# Mutating a minibinder against a cyclic nucleotide-binding domain

A tryptophan sits at one end of this binding site, on a helix lined with greasy side chains and arginines. It belongs to our target, a cyclic nucleotide-binding domain-containing protein from a Betaproteobacteria bacterium.

Target sequence: MDPRLKELVGKSVLAKELSAGDIDVVAGLVRLHRLEDGQVITPEGEPDSHMHVIVNGALAVSRPGPEGQWENLHVMTAGDLVGELSFLDGTPRYAALRAVGQTEIFSLDRADLEGLVDKHPWIAYRLMRAIVRFTHGLQRRMSMQSAELMHYLYKNQAKY

The minibinder has 90 residues, forming two helices joined by an acidic loop.

Starting design: SDEEPLKYLRKMIDLLFKFLWKLFDSLFKFLFAIADVFDDPSDDDDDDDDDDDDDDDGDDLVNMNKKISSLLEKLYKLIDEVDKLMEEYE

Folding the sequences together gives this model.
């Protein structure tokens, strides 16, 4: 087992509820990828099949701009969990994940997580529980950001 | 017999897996919807500014957030139930 990968998984949001033994199992399922600036993560296999954790650098959700340049809609940074889950299920694909600067990620395949449910249901459960709690935290931050935007618009619009 | 509680537990874990993927789909759709609102280029160049945004992007964001909250509620109920079973088997 790669000791660096075990350390990286152990520091990640995925490991918040995992024991040291659990981390060893999960580290055996993930793959580390190094990305160059601007490199697009191409969903070559099944769409909606990976989760990524940003170790270093950043990933931007990007779309092509009017003149063919990439336009970054949102930038996620080290520590963030990012899913490829949603944009390929019969929905036209109009956004891509692109590296901003030199970036390292590790990826968990949906099929490997499903296989983990079969082989180690308690490890899979604790892993999924950590993911749910991270996602809840993200949703709260996005909701606060959205609420602050609406409050700002009310002050500038509805006052007059 | 011991098989029935384990089968029930396994079904709940399978449901958790299914709802987790639905949660991610809804969350990133919500993220993109927020980004589109922030990326609206309506600032410095609005010669035709009569109907400034009677759009309901705020209502769409609220509905998306409610859907995510509903999924999270279902997931936390499943988590609570699995946690109770884990304590009984330990």
């Amino acid at each position: 087992m790669d000791p660096r990968l075990k350390e990286l998984v152990g520091k990640s949001v995925l490991a918040k509820e995992l024991s040291a033994g659990d981390i060893d199992v999960v580290a055996g399922l993930v793959r580390l990828h190094r990305l160059e600036d601007g490199q697009v993560i191409t969903p070559e296999g099944e769409p909606d099949s990976h989760m990524h954790v940003i170790v270093n650098g950043a990933l931007a959700v990007s779309r092509p701009g009017p003149e063919g340049q990439w336009e970054n809609l949102h930038v996620m940074t080290a520590g963030d969990l990012v899913g490829e889950l949603s944009f390929l299920d019969g929905t036209p694909r109009y956004a891509a994940l692109r590296a901003v600067g030199q970036t390292e990620i590790f990826s968990l395949d949906r099929a490997d997580l499903e296989g983990l449910v079969d082989k180690h249901p308690w490890i899979a459960y604790r892993l999924m529980r950590a993911i749910v709690r991270f996602t809840h935290g993200l949703q709260r931050r996005m909701s606060m950001q959205s609420a602050e935007l609406m409050h700002y618009l009310y002050k500038n619009q509805a006052k007059y | 017999s011991d098989e029935e509680p384990l089968k029930y537990l396994r079904k709940m874990i399978d449901l958790l897996f299914k709802f987790l993927w639905k949660l991610f789909d809804s969350l990133f759709k919500f993220l993109f919807a927020i980004a589109d609102v922030f990326d609206d280029p309506s600032d410095d160049d609005d010669d035709d500014d009569d109907d400034d945004d009677d759009d309901d992007d705020g209502d769409d964001l609220v509905n998306m957030n409610k859907k995510i909250s509903s999924l999270l509620e279902k997931l936390y109920k499943l988590i609570d139930e699995v946690d109770k079973l884990m304590e009984e088997y330990e």

In each round, a script mutates the best design so far. Every structure and outcome here is computed, and none is measured.

## Round 1: L9Y

Binder Leu9, in helix 1, rests against target Trp122. Would tyrosine here make a poorer binder?

Result: No, it is predicted to bind about as well. Tyr9 keeps the contact, suggesting that either side chain can cover the tryptophan. Ties are not carried forward, so leucine stays.

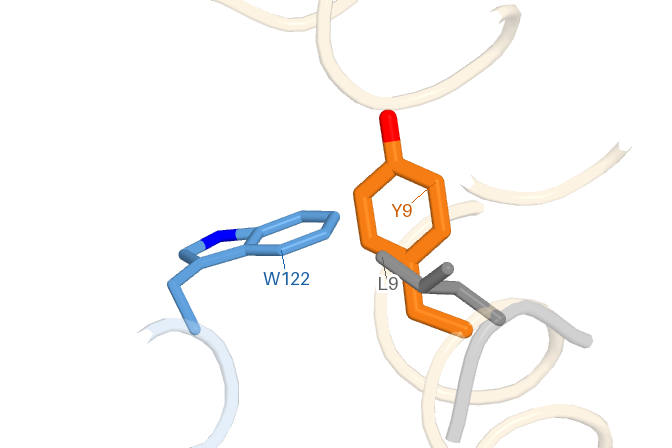
L9Y beside target Trp122, with the old side chain gray, the new one orange and the target's residues blue. Each close-up shows one of several predicted models, with close polar atoms joined by dashes; the text follows the consensus of the predictions, so the two can differ.

## Round 2: G58L

Binder Gly58, in helix 2, grazes target Met150. What should we expect leucine to do to binding?

Result: Probably nothing. Leu58 makes fuller contact with Met150, but this patch may be too peripheral to matter.

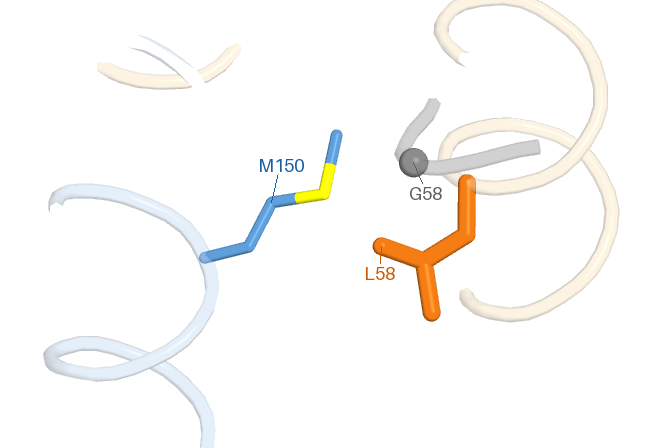
G58L beside target Met150.

## Round 3: I34S and I79D

Binder Ile34 (helix 1) touches target Met142, while binder Ile79 (helix 2) meets target Tyr125, Arg129 and Val132. Does this variant retain, exceed or fall short of the current binding?

Result: It retains it, by prediction. The Met142 and Val132 contacts go, but Asp79 adds a hydrogen bond to Tyr125 and a salt bridge to Arg129, which may compensate.

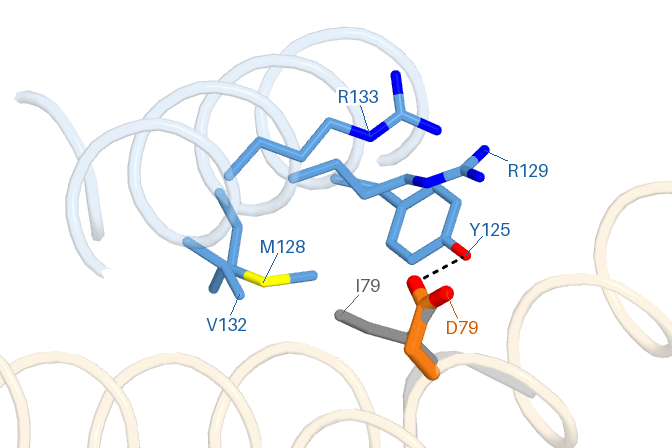
I79D among target Tyr125, Arg129 and Val132.

## Round 4: W21R and I79L

Binder Trp21, in helix 1, lies against target Met51 and Arg110, and binder Ile79 against target Tyr125, Arg129 and Val132. What is the expected outcome of mutating both?

Result: Probably unchanged binding. Leu79 preserves isoleucine's contacts. Arg21 gives up the packing and brings a positive charge near Arg110, so the contacts don't explain the tie.

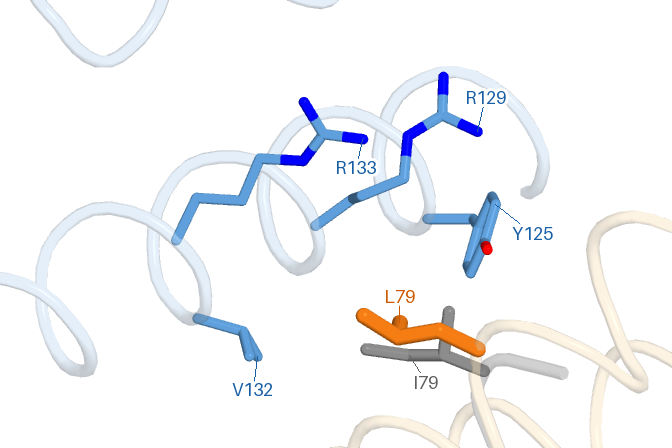
I79L among target Tyr125, Arg129 and Val132.

## Round 5: F17L and Y76R

Binder Phe17 (helix 1) nestles among target Leu113, Glu114 and Met128. Binder Tyr76 (helix 2) touches target Val132 and hydrogen-bonds to His136. Would these mutations make a poorer binder?

Result: Yes, a poorer one is predicted, and both are dropped. Leu17 keeps the same partners, while Arg76 has no lasting contact. Losing the tyrosine is a plausible cause, though the smaller leucine may contribute.

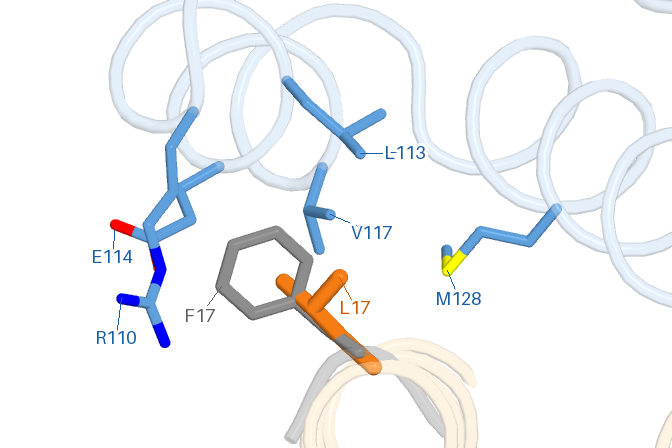
F17L among target Leu113, Glu114 and Met128.

## Round 6: L31K and L75I

Binder Leu31 (helix 1) contacts target His74 and Met142, and binder Leu75 (helix 2) contacts target Val132. What should this pair do to binding, if anything?

Result: Probably nothing. Both positions keep their partners, and Lys31 adds a hydrogen bond to His74. Lysine's long carbon chain may stand in for leucine.

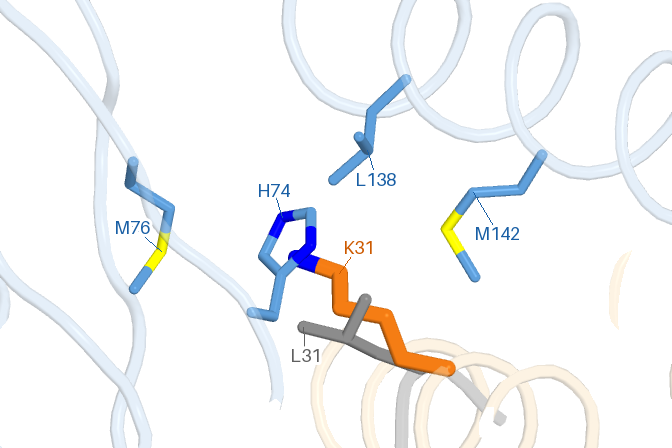
L31K beside target His74 and Met142.

## Round 7: L16R and F28M

In helix 1, binder Leu16 covers target Tyr125 and Met128, and binder Phe28 meets target Val82 and Gly83. Does the variant match, exceed or fall short of the best design so far?

Result: Its predicted binding falls far short, and it is discarded. Arg16 loses Tyr125, and Met28 shifts to target Leu85. Pushing a charge into a greasy patch is a likely cost, but neither mutation is tested alone.

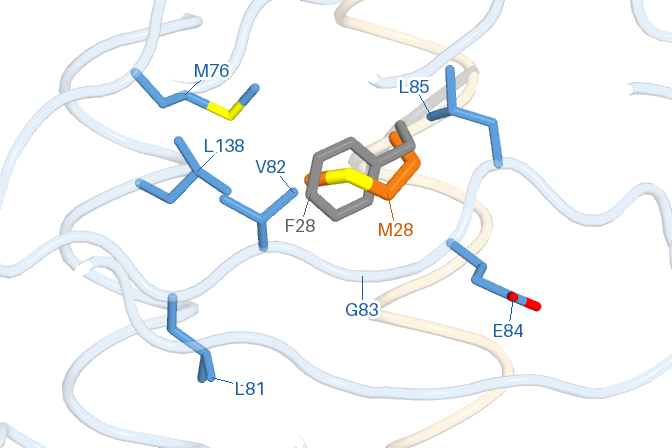
F28M near target Val82, Gly83 and Leu85.

## Round 8: A35G

Binder Ala35, in helix 1, touches Leu73 on a target strand. What is the expected outcome with glycine?

Result: Probably unchanged binding. Gly35 only brushes Leu73, while binder Asp36 gains a salt bridge to target Arg93, perhaps offsetting the lost methyl group.

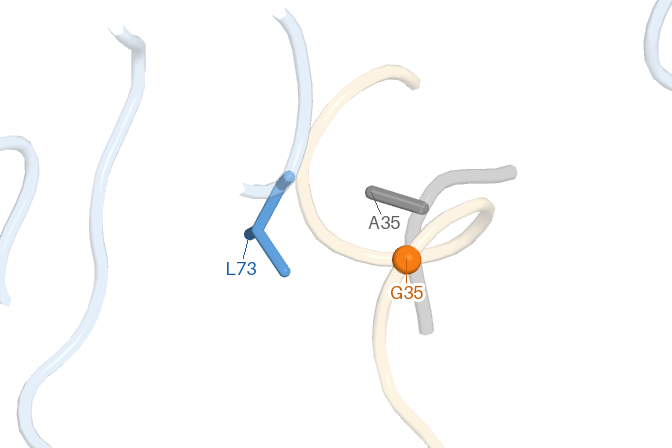
A35G beside target Leu73.

## Round 9: D46N and M86E

Binder Asp46, in the loop, has no stable target contact. Binder Met86, late in helix 2, leans on target Trp122 and Tyr125. Suppose both are mutated: is the binder poorer?

Result: No, it is predicted to be better, and both mutations carry forward. Glu86 keeps Trp122 and forms salt bridges with target Arg126 and Arg129, while Asn46 remains unengaged. Charge pairing is the likelier explanation, although the two effects are not separated.

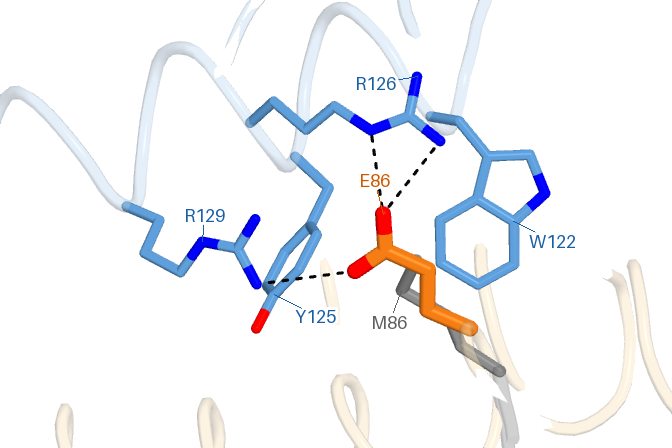
M86E among target Trp122, Tyr125, Arg126 and Arg129.

## Round 10: L20F

Binder Leu20, in helix 1, sits against target Met128 and Ile131. What might phenylalanine do to binding strength?

Result: Probably nothing. Phe20 also reaches target Met51 and Thr135, but binder Tyr76 loses target Val132. The larger ring may simply trade packing in one place for another.

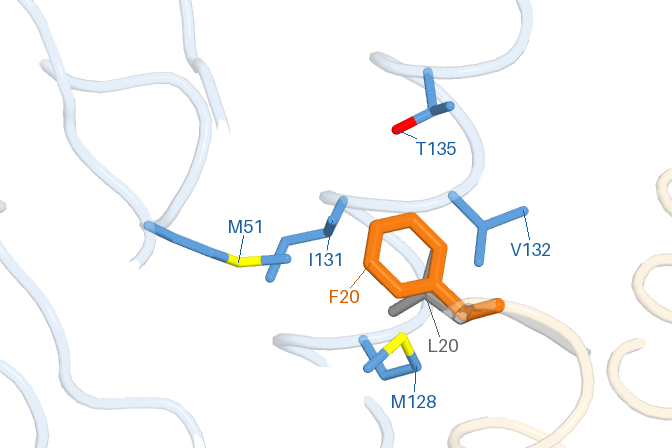
L20F among target Met51, Met128, Ile131 and Thr135.

## Round 11: N65V

Binder Asn65, in helix 2, hydrogen-bonds to target Gln139 and Ser143. With valine, does binding hold, rise or fall?

Result: It is predicted to hold. Val65 hardly reaches either partner. The lost hydrogen bonds may be worth little because water can replace them.

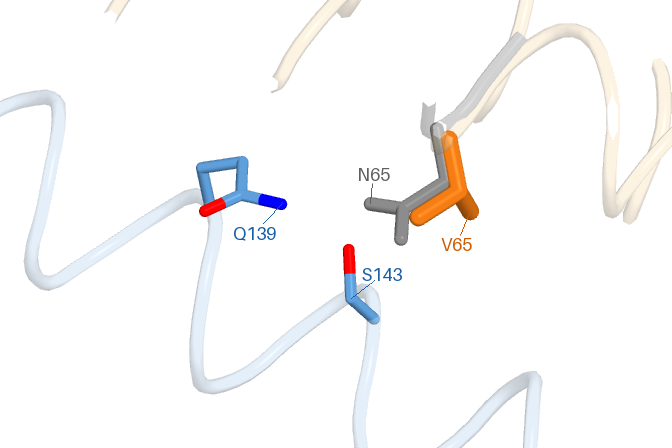
N65V beside target Gln139 and Ser143.

## Round 12: P41A

Binder Pro41 lies in the loop, without a persistent target contact. What outcome should we expect from alanine?

Result: Probably unchanged binding. Ala41 finds no partner either, and proline's rigidity seems dispensable here.

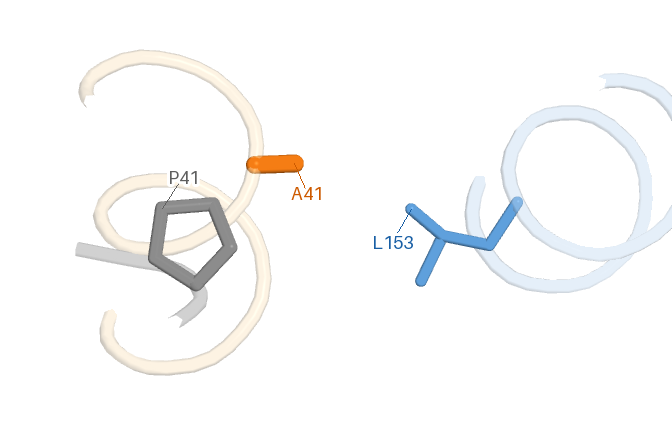
P41A and target Leu153, with the old binder laid onto the new pose.

## Round 13: L31F and D50E

Binder Leu31 now touches target Val61 and His74, while Asp50, in the binder's loop, has no regular partner. Would these mutations make a poorer binder?

Result: No, predicted binding is about the same. Phe31 exchanges Val61 for target Met142, apparently an even hydrophobic trade, and Glu50 stays unengaged.

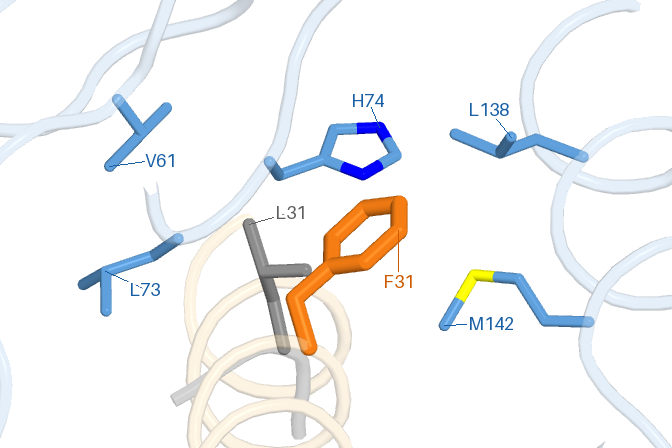
L31F among target Val61, His74 and Met142.

## Round 14: L31M

Binder Leu31 again starts against Val61 and His74 on the target's strands. What should methionine do to binding?

Result: It is predicted to strengthen it, so L31M joins the best design so far. Met31 keeps both partners, and binder Ile34 gains target Met142. A flexible, uncharged chain may fit better than leucine, phenylalanine or the earlier lysine, though the contacts alone don't establish why.

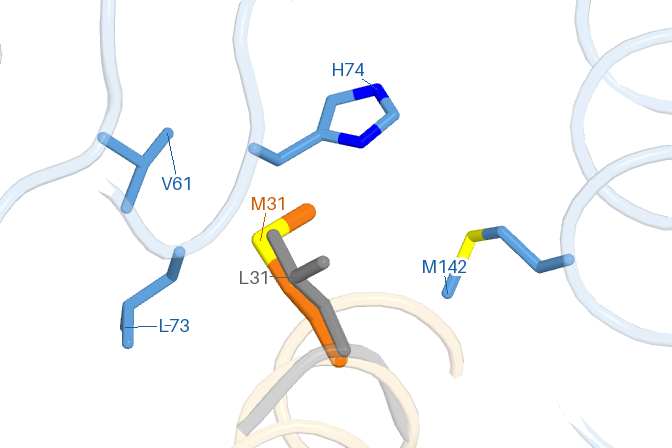
L31M among target Val61, His74 and Met142.

## Round 15: I13V

Binder Ile13, in helix 1, contacts target Val117, Pro121 and Tyr125. Does valine retain, exceed or fall short of that binding?

Result: It retains it in the model. Val13 swaps Pro121 for target Ala124, so a smaller branched side chain appears sufficient.

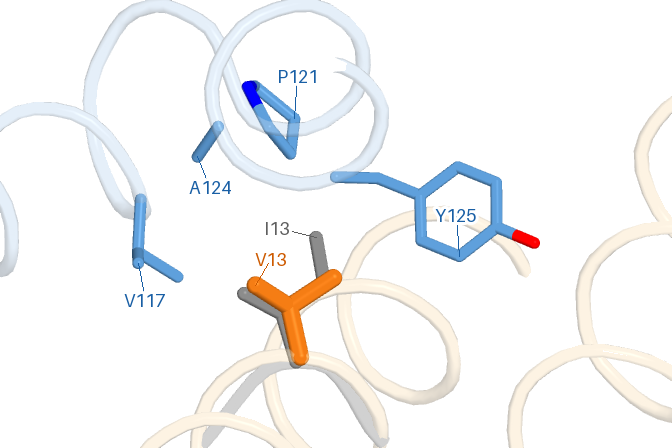
I13V among target Val117, Pro121, Ala124 and Tyr125.

## Round 16: D60I and I79F

In helix 2, binder Asp60 has no firm contact, while binder Ile79 meets target Tyr125, Arg129 and Val132. What is the expected outcome of this pair?

Result: Probably unchanged binding. Ile60 finds no partner and Phe79 keeps the old ones, suggesting room for a ring. Binder Glu86 loses its bridge to Arg129 without evident net cost.

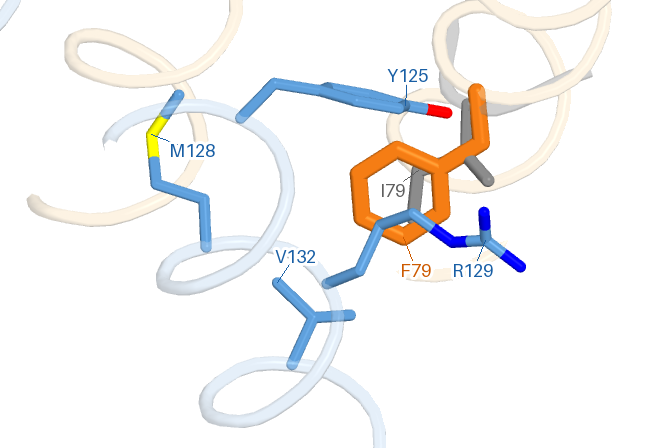
I79F among target Tyr125, Arg129 and Val132.

## Round 17: L16Y and F38L

In helix 1, binder Leu16 now touches target Tyr125, and binder Phe38 touches target Leu149. Suppose both change: is the binder poorer?

Result: Yes, predicted binding is weaker, and neither mutation is kept. Both new residues keep their partners, but binder Tyr76 and Ile79 lose packing against target Val132 and Tyr125, respectively. The bulkier Tyr16 may nudge helix 2, though F38L could also be responsible.

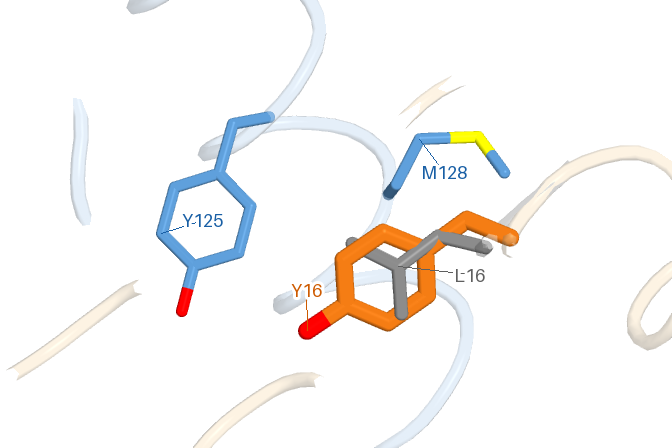
L16Y beside target Tyr125 and Met128.

## Round 18: F28N

Binder Phe28 now lies among target Val61, Leu85, Phe87 and Arg93. What would we expect asparagine to do to binding?

Result: Probably nothing. Asn28 keeps Leu85 and Phe87 and hydrogen-bonds to the backbone of target Glu84, which may make up for the missing ring.

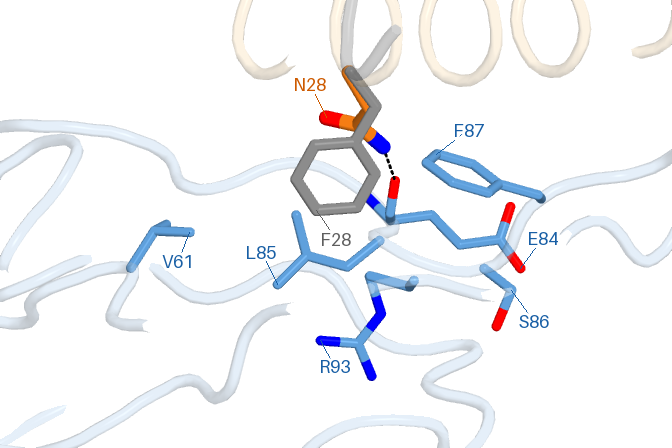
F28N among target Glu84, Leu85, Phe87 and Arg93.

## The design with L31M, D46N and M86E

The best design overall comes from round 14 and is predicted to bind better than the start, with a confidently modelled interface.

Final sequence: SDEEPLKYLRKMIDLLFKFLWKLFDSLFKFMFAIADVFDDPSDDDNDDDDDDDDDDDGDDLVNMNKKISSLLEKLYKLIDEVDKLEEEYE

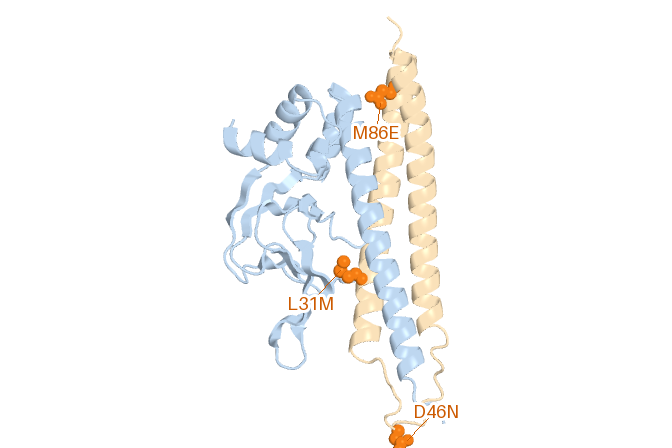
The final complex, with the target pale blue, the binder pale orange and the mutated side chains as orange spheres.

## What this target wants from a binder

The predictions favor a long hydrophobic face. Binder Ile13, Leu16, Phe17 and Leu20 cover the target helices around Val117, Tyr125 and Met128, while binder Tyr76 meets target Val132 and His136. Against the target's strands, methionine is the best residue tried at binder position 31. The favored design also sets acids, binder Asp83 and Glu86, against the target's Arg126 and Arg129 patch, although Glu86 is only tested together with Asn46.

Binder position 79 accepts aliphatic, aromatic and acidic side chains, and extra packing at positions 20 and 58 brings no predicted gain.

The predictions argue against a charged or bulky polar residue at binder position 16, and against replacing the rings at 17 and 76 together. Both warnings come from paired mutations, so the blame is inferred, but keeping leucine at 16 and both aromatics is the safer choice.